# Editing a minibinder against a PAS domain-containing protein

The target is a PAS domain-containing protein from an Anaerolineales bacterium.

Target sequence: MDKNKITLQDYAFFNRLLEGCQIVSRDFRYLFLNEVILEHGKRPWEELLGKTMMEVYPGIENTEMFAKLKEVMETGMPERMLNHFTYPDGSEAWFDLNILPWPDGALILSLDISAQKRLEQIEGTQR

Starting binder: DDVIDEFVEAYRGRDAAEVLEVLRRQLGPDRPITRAEKLFLTLLVAAIIMEGDPRRIIRQVREALRAAGVSDEQFDRFLREFIDALREARRQ

Predicted complex (target, then binder):
Amino acid sequence: MDKNKITLQDYAFFNRLLEGCQIVSRDFRYLFLNEVILEHGKRPWEELLGKTMMEVYPGIENTEMFAKLKEVMETGMPERMLNHFTYPDGSEAWFDLNILPWPDGALILSLDISAQKRLEQIEGTQR
Amino acid sequence: DDVIDEFVEAYRGRDAAEVLEVLRRQLGPDRPITRAEKLFLTLLVAAIIMEGDPRRIIRQVREALRAAGVSDEQFDRFLREFIDALREARRQ
Repeated sequence: MDKNKITLQDYAFFNRLLEGCQIVSRDFRYLFLNEVILEHGKRPWEELLGKTMMEVYPGIENTEMFAKLKEVMETGMPERMLNHFTYPDGSEAWFDLNILPWPDGALILSLDISAQKRLEQIEGTQR
Repeated sequence: DDVIDEFVEAYRGRDAAEVLEVLRRQLGPDRPITRAEKLFLTLLVAAIIMEGDPRRIIRQVREALRAAGVSDEQFDRFLREFIDALREARRQ
């Protein structure tokens, strides 16, 4: 790691303007993650980079998101989906995902839409 | 094609830290941004940090943005704004 090089963390300003971004290899290993996606997953960089998705999230290979990820890697055609995530503490979040082809893997963009989803639930249950 | 050639020329001789600093200065604190702009910035910043060749960087960003539904017209507009910022930064 180069001393004196600027990292993404040194540019926290950008994190408020960006979507969550992760890049995974063809064998589903994390290659790149920005700070926003770390906030979405509530996990530090050290638990993710260089590990496979299955190592970090046992059972993820059985999800709709993972199936779409595989399709994108196989076909080169993008996918978009709403991903409902439940954290270990029982709290929930909603992410609007763009799953995109990327050289030797795929790129996943994640927009946190939990506030919009909570508003929809309130409006849908109010009389 | 022409905007990518302009980008490669404007980027030439700079490293990732310089380019990110230009981008930070261009954006300022108060401008609202559209989702398309957010996607552009997200991908551009990621590609710069991964330290690819400038022509490869911007081609990858364009292809990913097309896949995400951002038009070539929007891409060209966003990129020209950034090219202008890079050119203005030459005075520093």

Every structure and outcome here is a computed prediction, untested by experiment.

## L27F and L41M

Do the binder edits L27F, in helix 2, and L41M, in helix 3, cost us anything in binding? No, predicted binding holds, and the start remains the running best. The new ring keeps the target's L17 and gives up its F13 and F14, while a backbone hydrogen bond forms to its R16. Position 41 moves from grazing the target's L18 to packing against L17. These exchanges may roughly cancel.

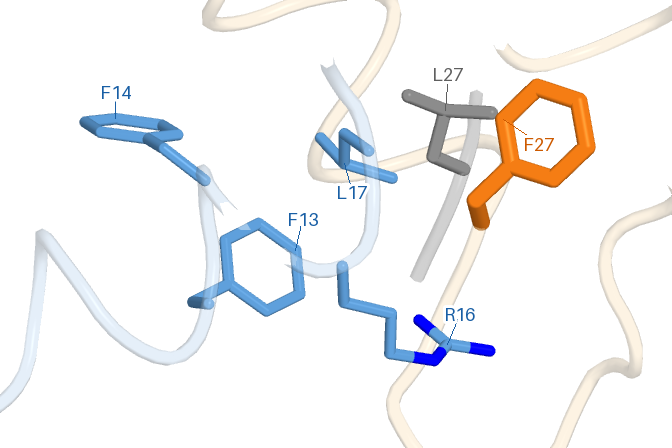
L27F beside target F13, F14, R16 and L17, with the old side chain gray, the new one orange and target residues blue. Here and below, any dashes link polar atoms that lie close in one sampled model; the discussion ignores those that don't recur across predictions.

## L20D and A64L

What's the likely effect of L20D in helix 2 with A64L in helix 4? Likely a loss in binding, so both are dropped. L20 rests against the target's Y11 and F14, whereas aspartate finds no lasting partner. Leucine at 64 reaches the target's L100 and W102 more fully than alanine, but the pair's effects cannot be separated.

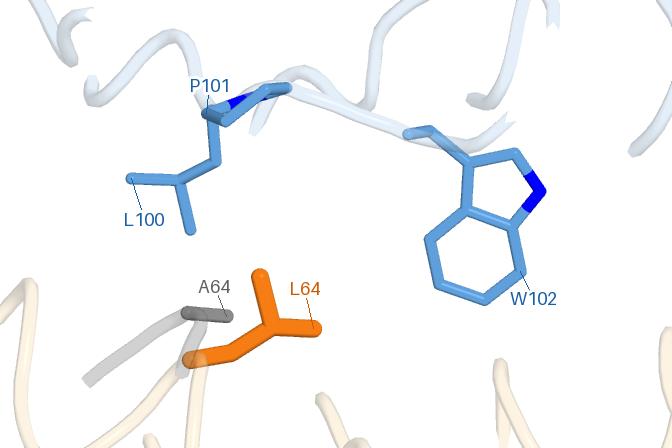
A64L beside target L100, P101 and W102.

## L23I and R35Q

How does L23I in helix 2, with R35Q in helix 3, compare with the running best? Its predicted affinity falls far short. Isoleucine still meets the target's F14. Neutral glutamine, however, loses arginine's salt bridges to the target's E19 and D96 and only brushes L111. Lost charge pairing is a plausible cause, though this trial doesn't isolate it.

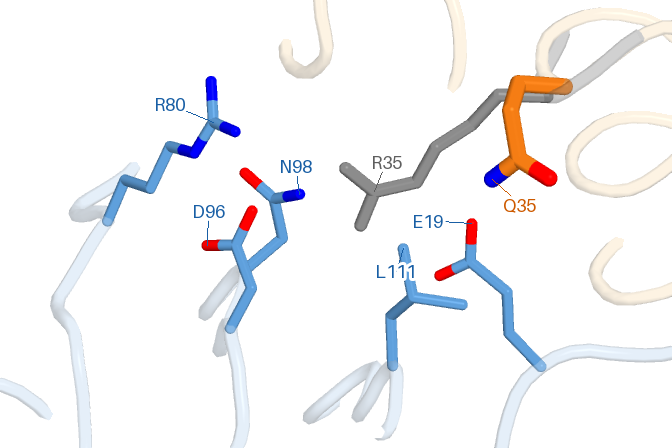
R35Q beside target E19, R80, D96 and L111.

## A46P

Would A46P, in helix 3, be a gain or a loss? A predicted loss. Proline touches the target's F32 as alanine does, but the binder's I49 slips off that ring and its T42 leaves the target's L18. Proline cannot donate a backbone hydrogen bond, so it may distort the helix.

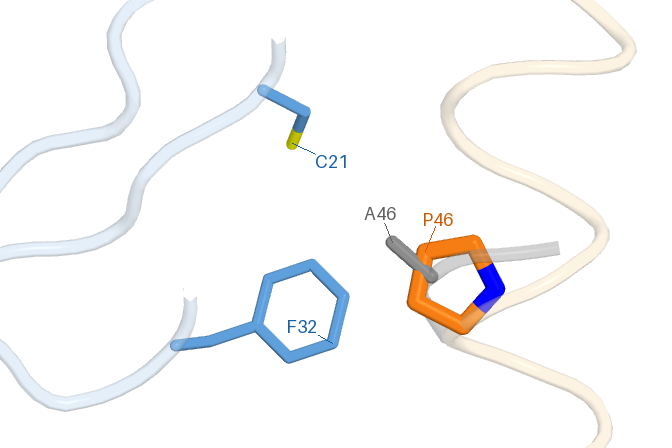
A46P beside target C21 and F32.

## K38V and M50V

Do K38V in helix 3 and M50V in the following loop cost us anything? Yes, predicted binding drops sharply, and no reliable bound arrangement emerges. K38 lies along the target's L17, L18 and E19, and M50 reaches its I23 and F32. Short, branched valine may lack the reach at either site.

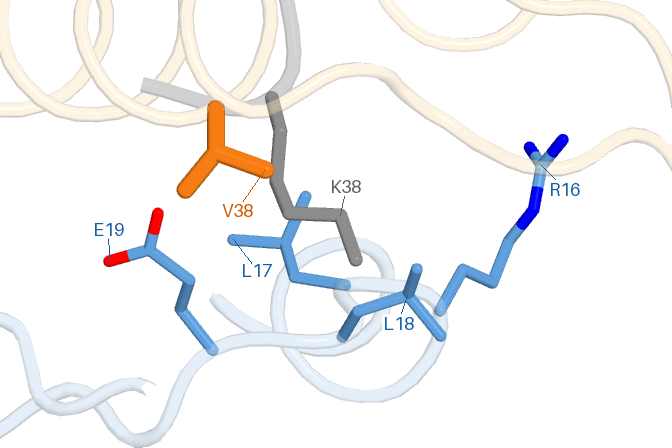
K38V beside target R16, L17, L18 and E19.

## L23Q

What's the likely effect of L23Q alone, in helix 2? Likely a large loss in binding. Leucine sits against the target's F14, which glutamine hardly reaches, and the binder's L27 loses the target's F13. A polar amide seems ill suited to this aromatic patch.

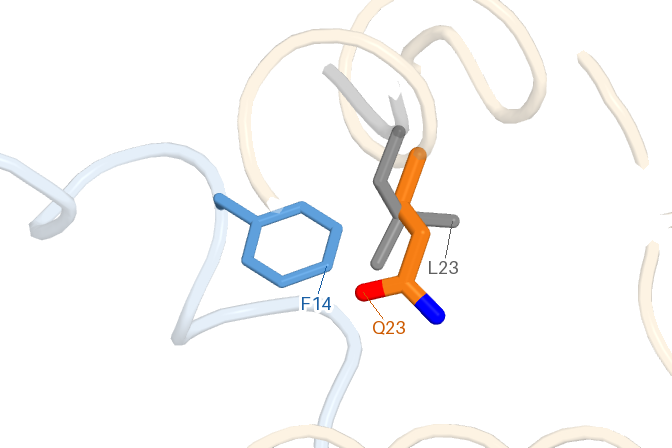
L23Q beside target F14.

## R35D and K38Q

How does the helix 3 pair R35D and K38Q compare with the running best? It falls far short in predicted affinity. Aspartate makes no stable contact where arginine pairs with the target's E19 and D96, and those acids would be expected to repel it. Glutamine keeps the target's L17 and L18 but loses E19. Both edits remove positive charge, and either could be responsible.

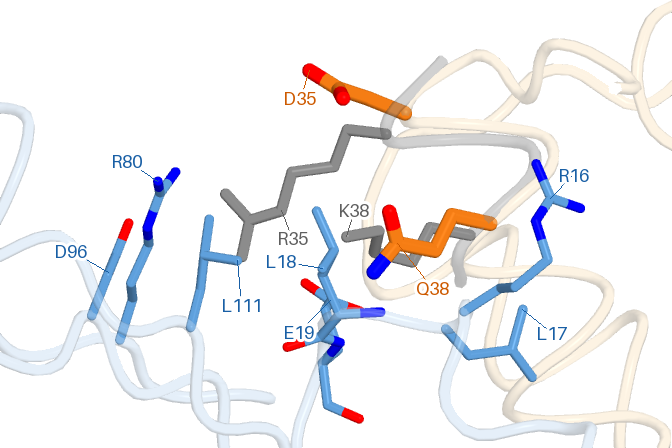
K38Q and R35D beside target L17, L18, E19 and D96.

## I33V and A64F

Would I33V, in the loop before helix 3, with A64F in helix 4 be a gain or a loss? A loss, the model predicts. Valine preserves the contact with the target's L17, and phenylalanine spreads over its L100, P101 and W102. The binder's L27 loses the target's F13, but the contacts offer no clear explanation. Both enlargements of position 64 come with a second edit, so neither proves bulk harmful.

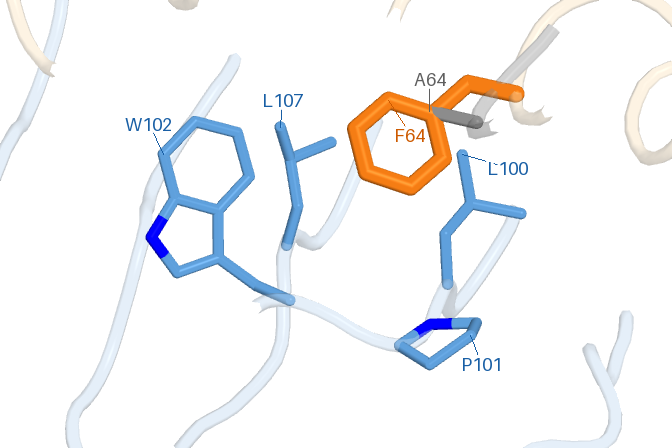
A64F beside target L100, P101, W102 and L107.

## L23D

Does L23D, in helix 2, cost us anything? Yes, a great deal of predicted binding is lost, and the binder cannot be placed with confidence. A short, charged side chain replaces the leucine against the target's F14. Together with L23Q, this suggests the position needs hydrophobic character, for the interface or perhaps for the binder's own fold.

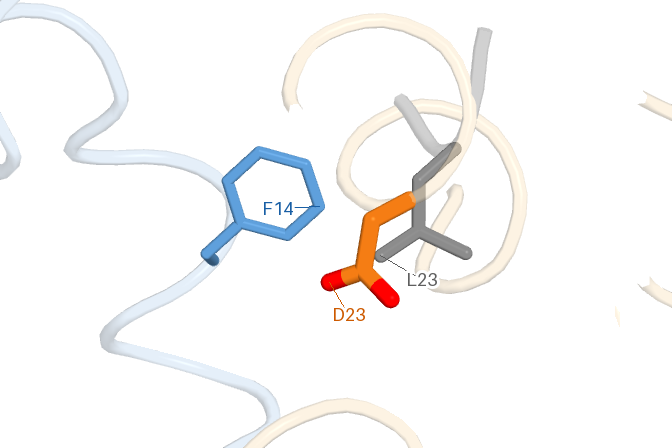
L23D beside target F14, with the variant laid onto the earlier design's pose.

## E63R

What's the likely effect of E63R, in helix 4? Likely a gain in binding, and this variant becomes the running best. Neither glutamate nor arginine touches the target steadily, and the binder's L43 even loses the target's L109, so contacts don't explain the gain. Reversing the charge might suit a target that is acidic overall.

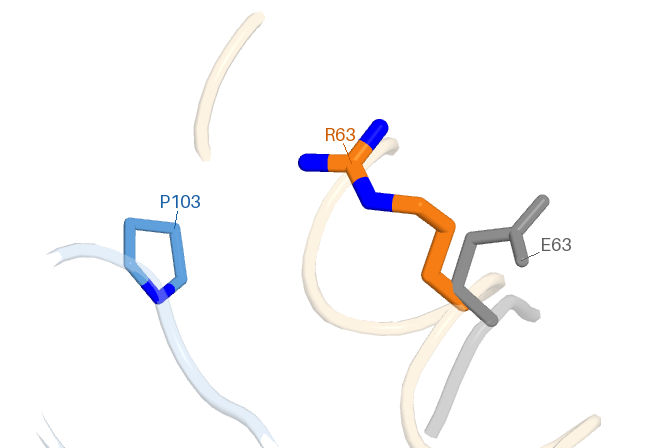
E63R near target P103.

## I49Y

How does I49Y, in helix 3, compare with the running best? It matches it closely in predicted affinity and is not kept. Isoleucine packs against the target's L8 and F32, while tyrosine only skims K3 and F32. The binder's M50 shifts from the target's I23 and F32 to W102, which may compensate.

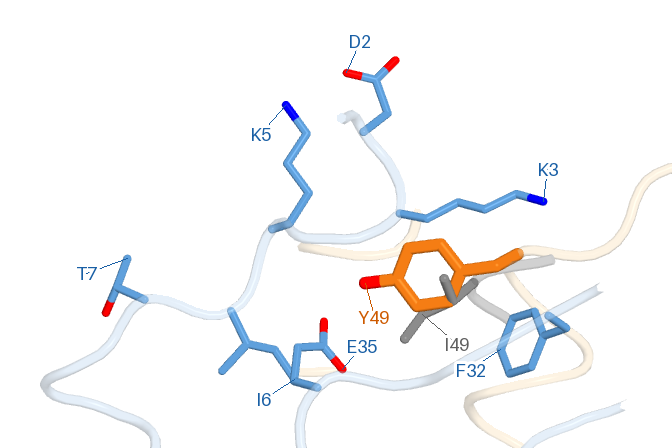
I49Y beside target K3, I6 and F32.

## I49E and A67N

Would I49E in helix 3 with A67N in helix 4 be a gain or a loss? A predicted gain, and both edits join E63R in the running best. Glutamate gives up the target's L8 but keeps F32, and it packs against and hydrogen bonds to Y11. Asparagine meets the target's P78, as alanine does. The binder's L43 regains the target's L109, and its M50 picks up W102. The new hydrogen bond is an appealing explanation, but neither edit is tested alone.

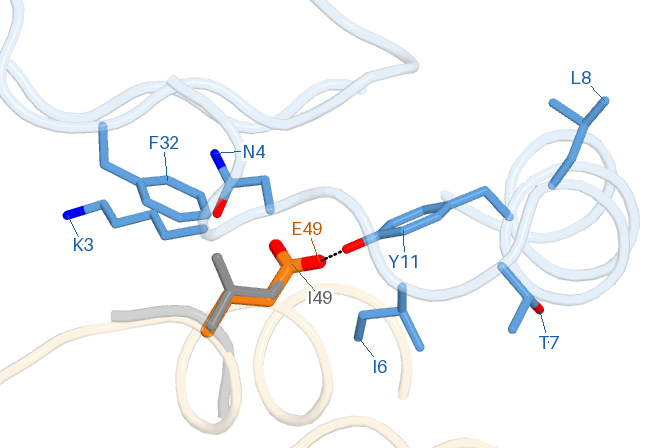
I49E beside target L8, Y11 and F32.

## A17F and R24W

Do A17F and R24W, both in helix 2, cost us anything? Yes, predicted binding is weaker. Position 17 has no steady target contact before or after the edit. Tryptophan trades arginine's contact with the target's F13 for I6 and F14, and the binder's L27 also moves from F13 to F14. The added bulk may shift the helix unfavorably.

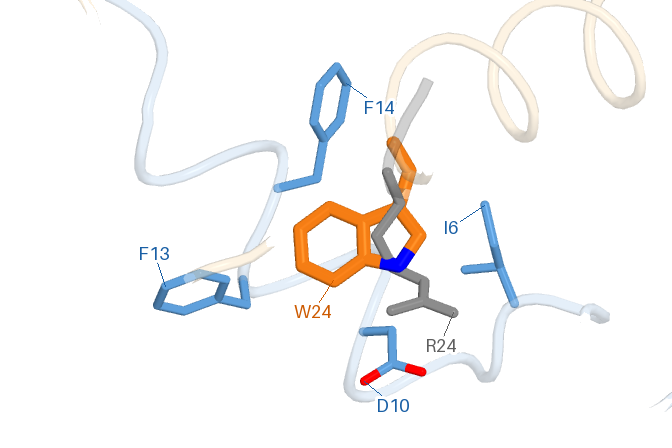
R24W beside target I6, D10, F13 and F14.

## G52V

What's the likely effect of G52V, in the loop after helix 3? Likely a large loss in binding. Valine reaches the target's W102, where glycine makes no lasting contact, but the binder's Q60 loses both W102 and P103. The loop may need glycine's backbone freedom, or valine may crowd the site.

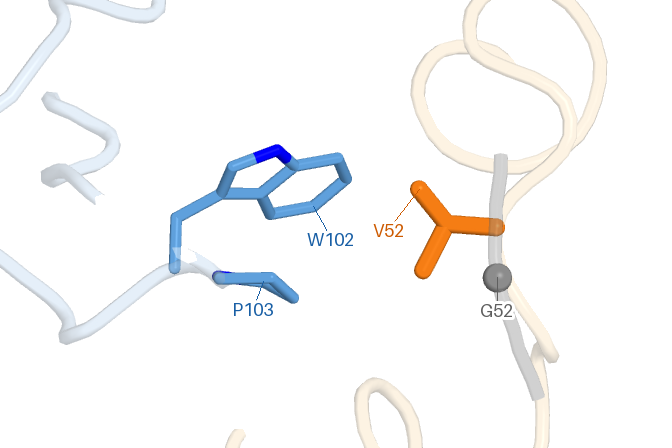
G52V beside target W102 and P103, with the old binder laid onto the new pose.

## Q60T and R66L

How does the helix 4 pair Q60T and R66L compare with the running best? It falls short in predicted affinity. The shorter threonine keeps the target's W102 but loses P103, and the binder's M50 also leaves W102. Position 66 has no stable target contact either way, though leucine removes a positive charge. Either edit could matter.

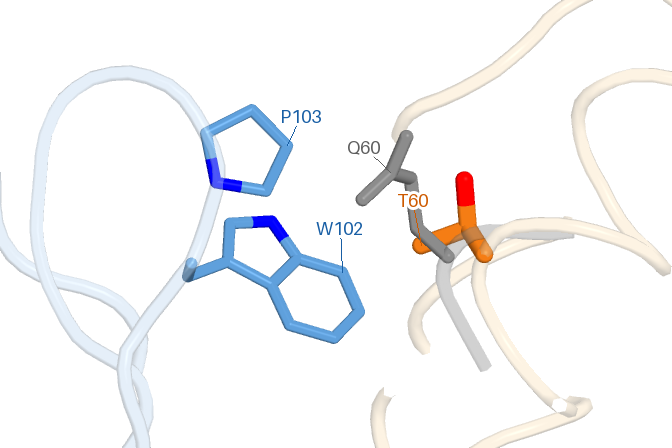
Q60T beside target W102 and P103.

## G28S and Q60T

Would G28S, in the loop after helix 2, with Q60T in helix 4 be a gain or a loss? A predicted loss. Serine grazes the target's F13, as glycine does, and this time threonine retains both W102 and P103. The contacts leave the decline unexplained.

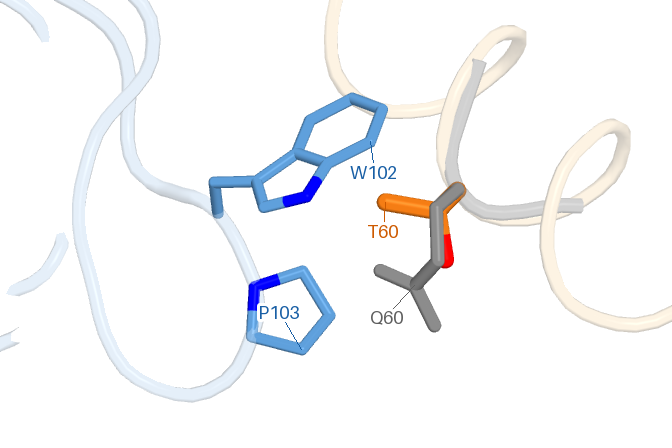
Q60T beside target W102 and P103.

## G28S

Does the loop edit G28S cost us anything by itself? Yes, predicted binding falls. Serine's own light contact matches glycine's, but the binder's R24 and L27 lose the target's F13, while its P29 gains it. Glycine may permit a turn that serine strains. This edit could account for the previous trial too, leaving Q60T's own effect uncertain.

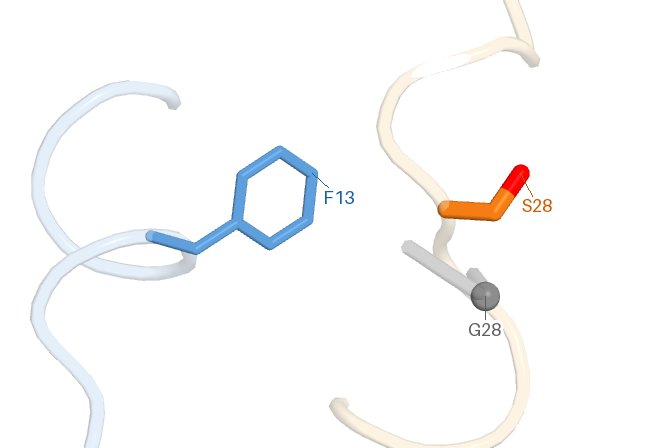
G28S beside target F13.

## M50D and Q60F

What's the likely effect of M50D, in the loop after helix 3, with Q60F in helix 4? Likely a large loss in binding. Methionine spans the target's I23 and W102, whereas aspartate merely brushes W102. Phenylalanine keeps W102 but loses P103. A charge on this hydrophobic surface is a reasonable suspect, although the edits are not separated.

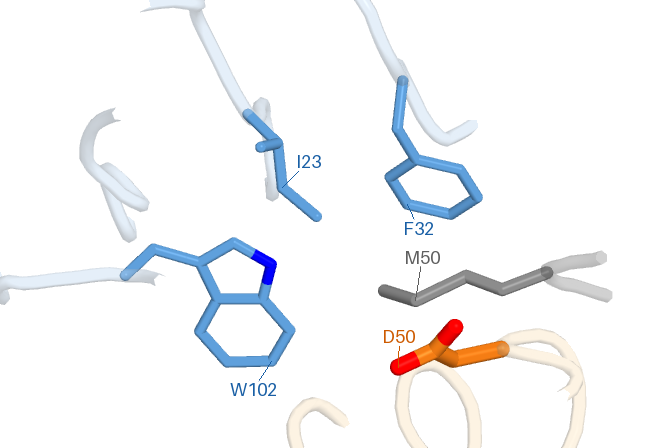
M50D beside target I23, F32 and W102.

## K38R

How does K38R, in helix 3, compare with the running best? Predicted affinity is about the same, so lysine stays. Arginine preserves the packing along the target's L17, L18 and E19 and adds hydrogen bonds to the backbone of R16 and L17, without evident benefit. Either long, positive side chain seems to serve.

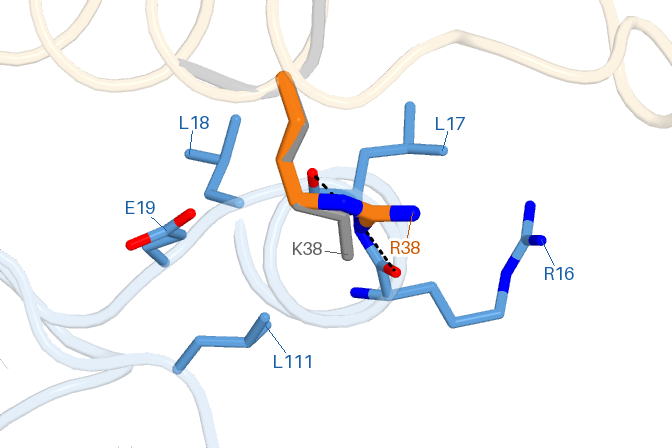
K38R beside target R16, L17, L18 and E19.

## What this target wants from a binder

The best design carries E63R, I49E and A67N. It is predicted to bind far better than the start, with a confidently modelled interface.

Final binder: DDVIDEFVEAYRGRDAAEVLEVLRRQLGPDRPITRAEKLFLTLLVAAIEMEGDPRRIIRQVRRALRNAGVSDEQFDRFLREFIDALREARRQ

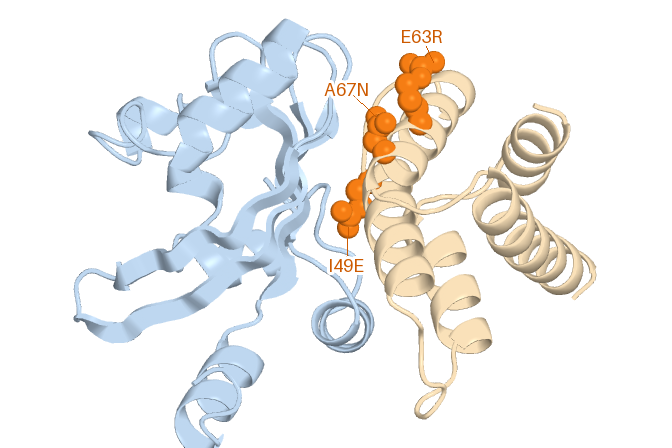
The whole final complex, with the target pale blue, the binder pale orange and side chains that differ from the start as orange spheres.

The predictions favor hydrophobic side chains on helix 2, with the binder's L20 and especially L23 against the target's F14, and L27 against F13. On helix 3 they favor long, positive residues: R35 pairing with the target's E19, and lysine or arginine at 38 lying along L17 to E19. The binder's T42 hydrogen bonds to the backbone of the target's E19, and its L43 covers L107 and L109, though neither is varied here.

Further along, the favored design has a small A46 on the target's F32, E49 hydrogen bonding to Y11, and a long, hydrophobic M50 between I23 and W102. On helix 4, the binder's Q60 meets the target's W102 and P103, and its N67 meets P78. Arginine is favored over glutamate at 63 despite making no steady contact.

The predictions argue against polar residues at 23, proline at 46, serine at 28 and valine at 52. Paired edits suggest, less firmly, that one should avoid removing the positive charges at 35 and 38, shortening M50, or placing aspartate at 20. Extra contacts from a larger side chain do not, by themselves, promise better predicted binding.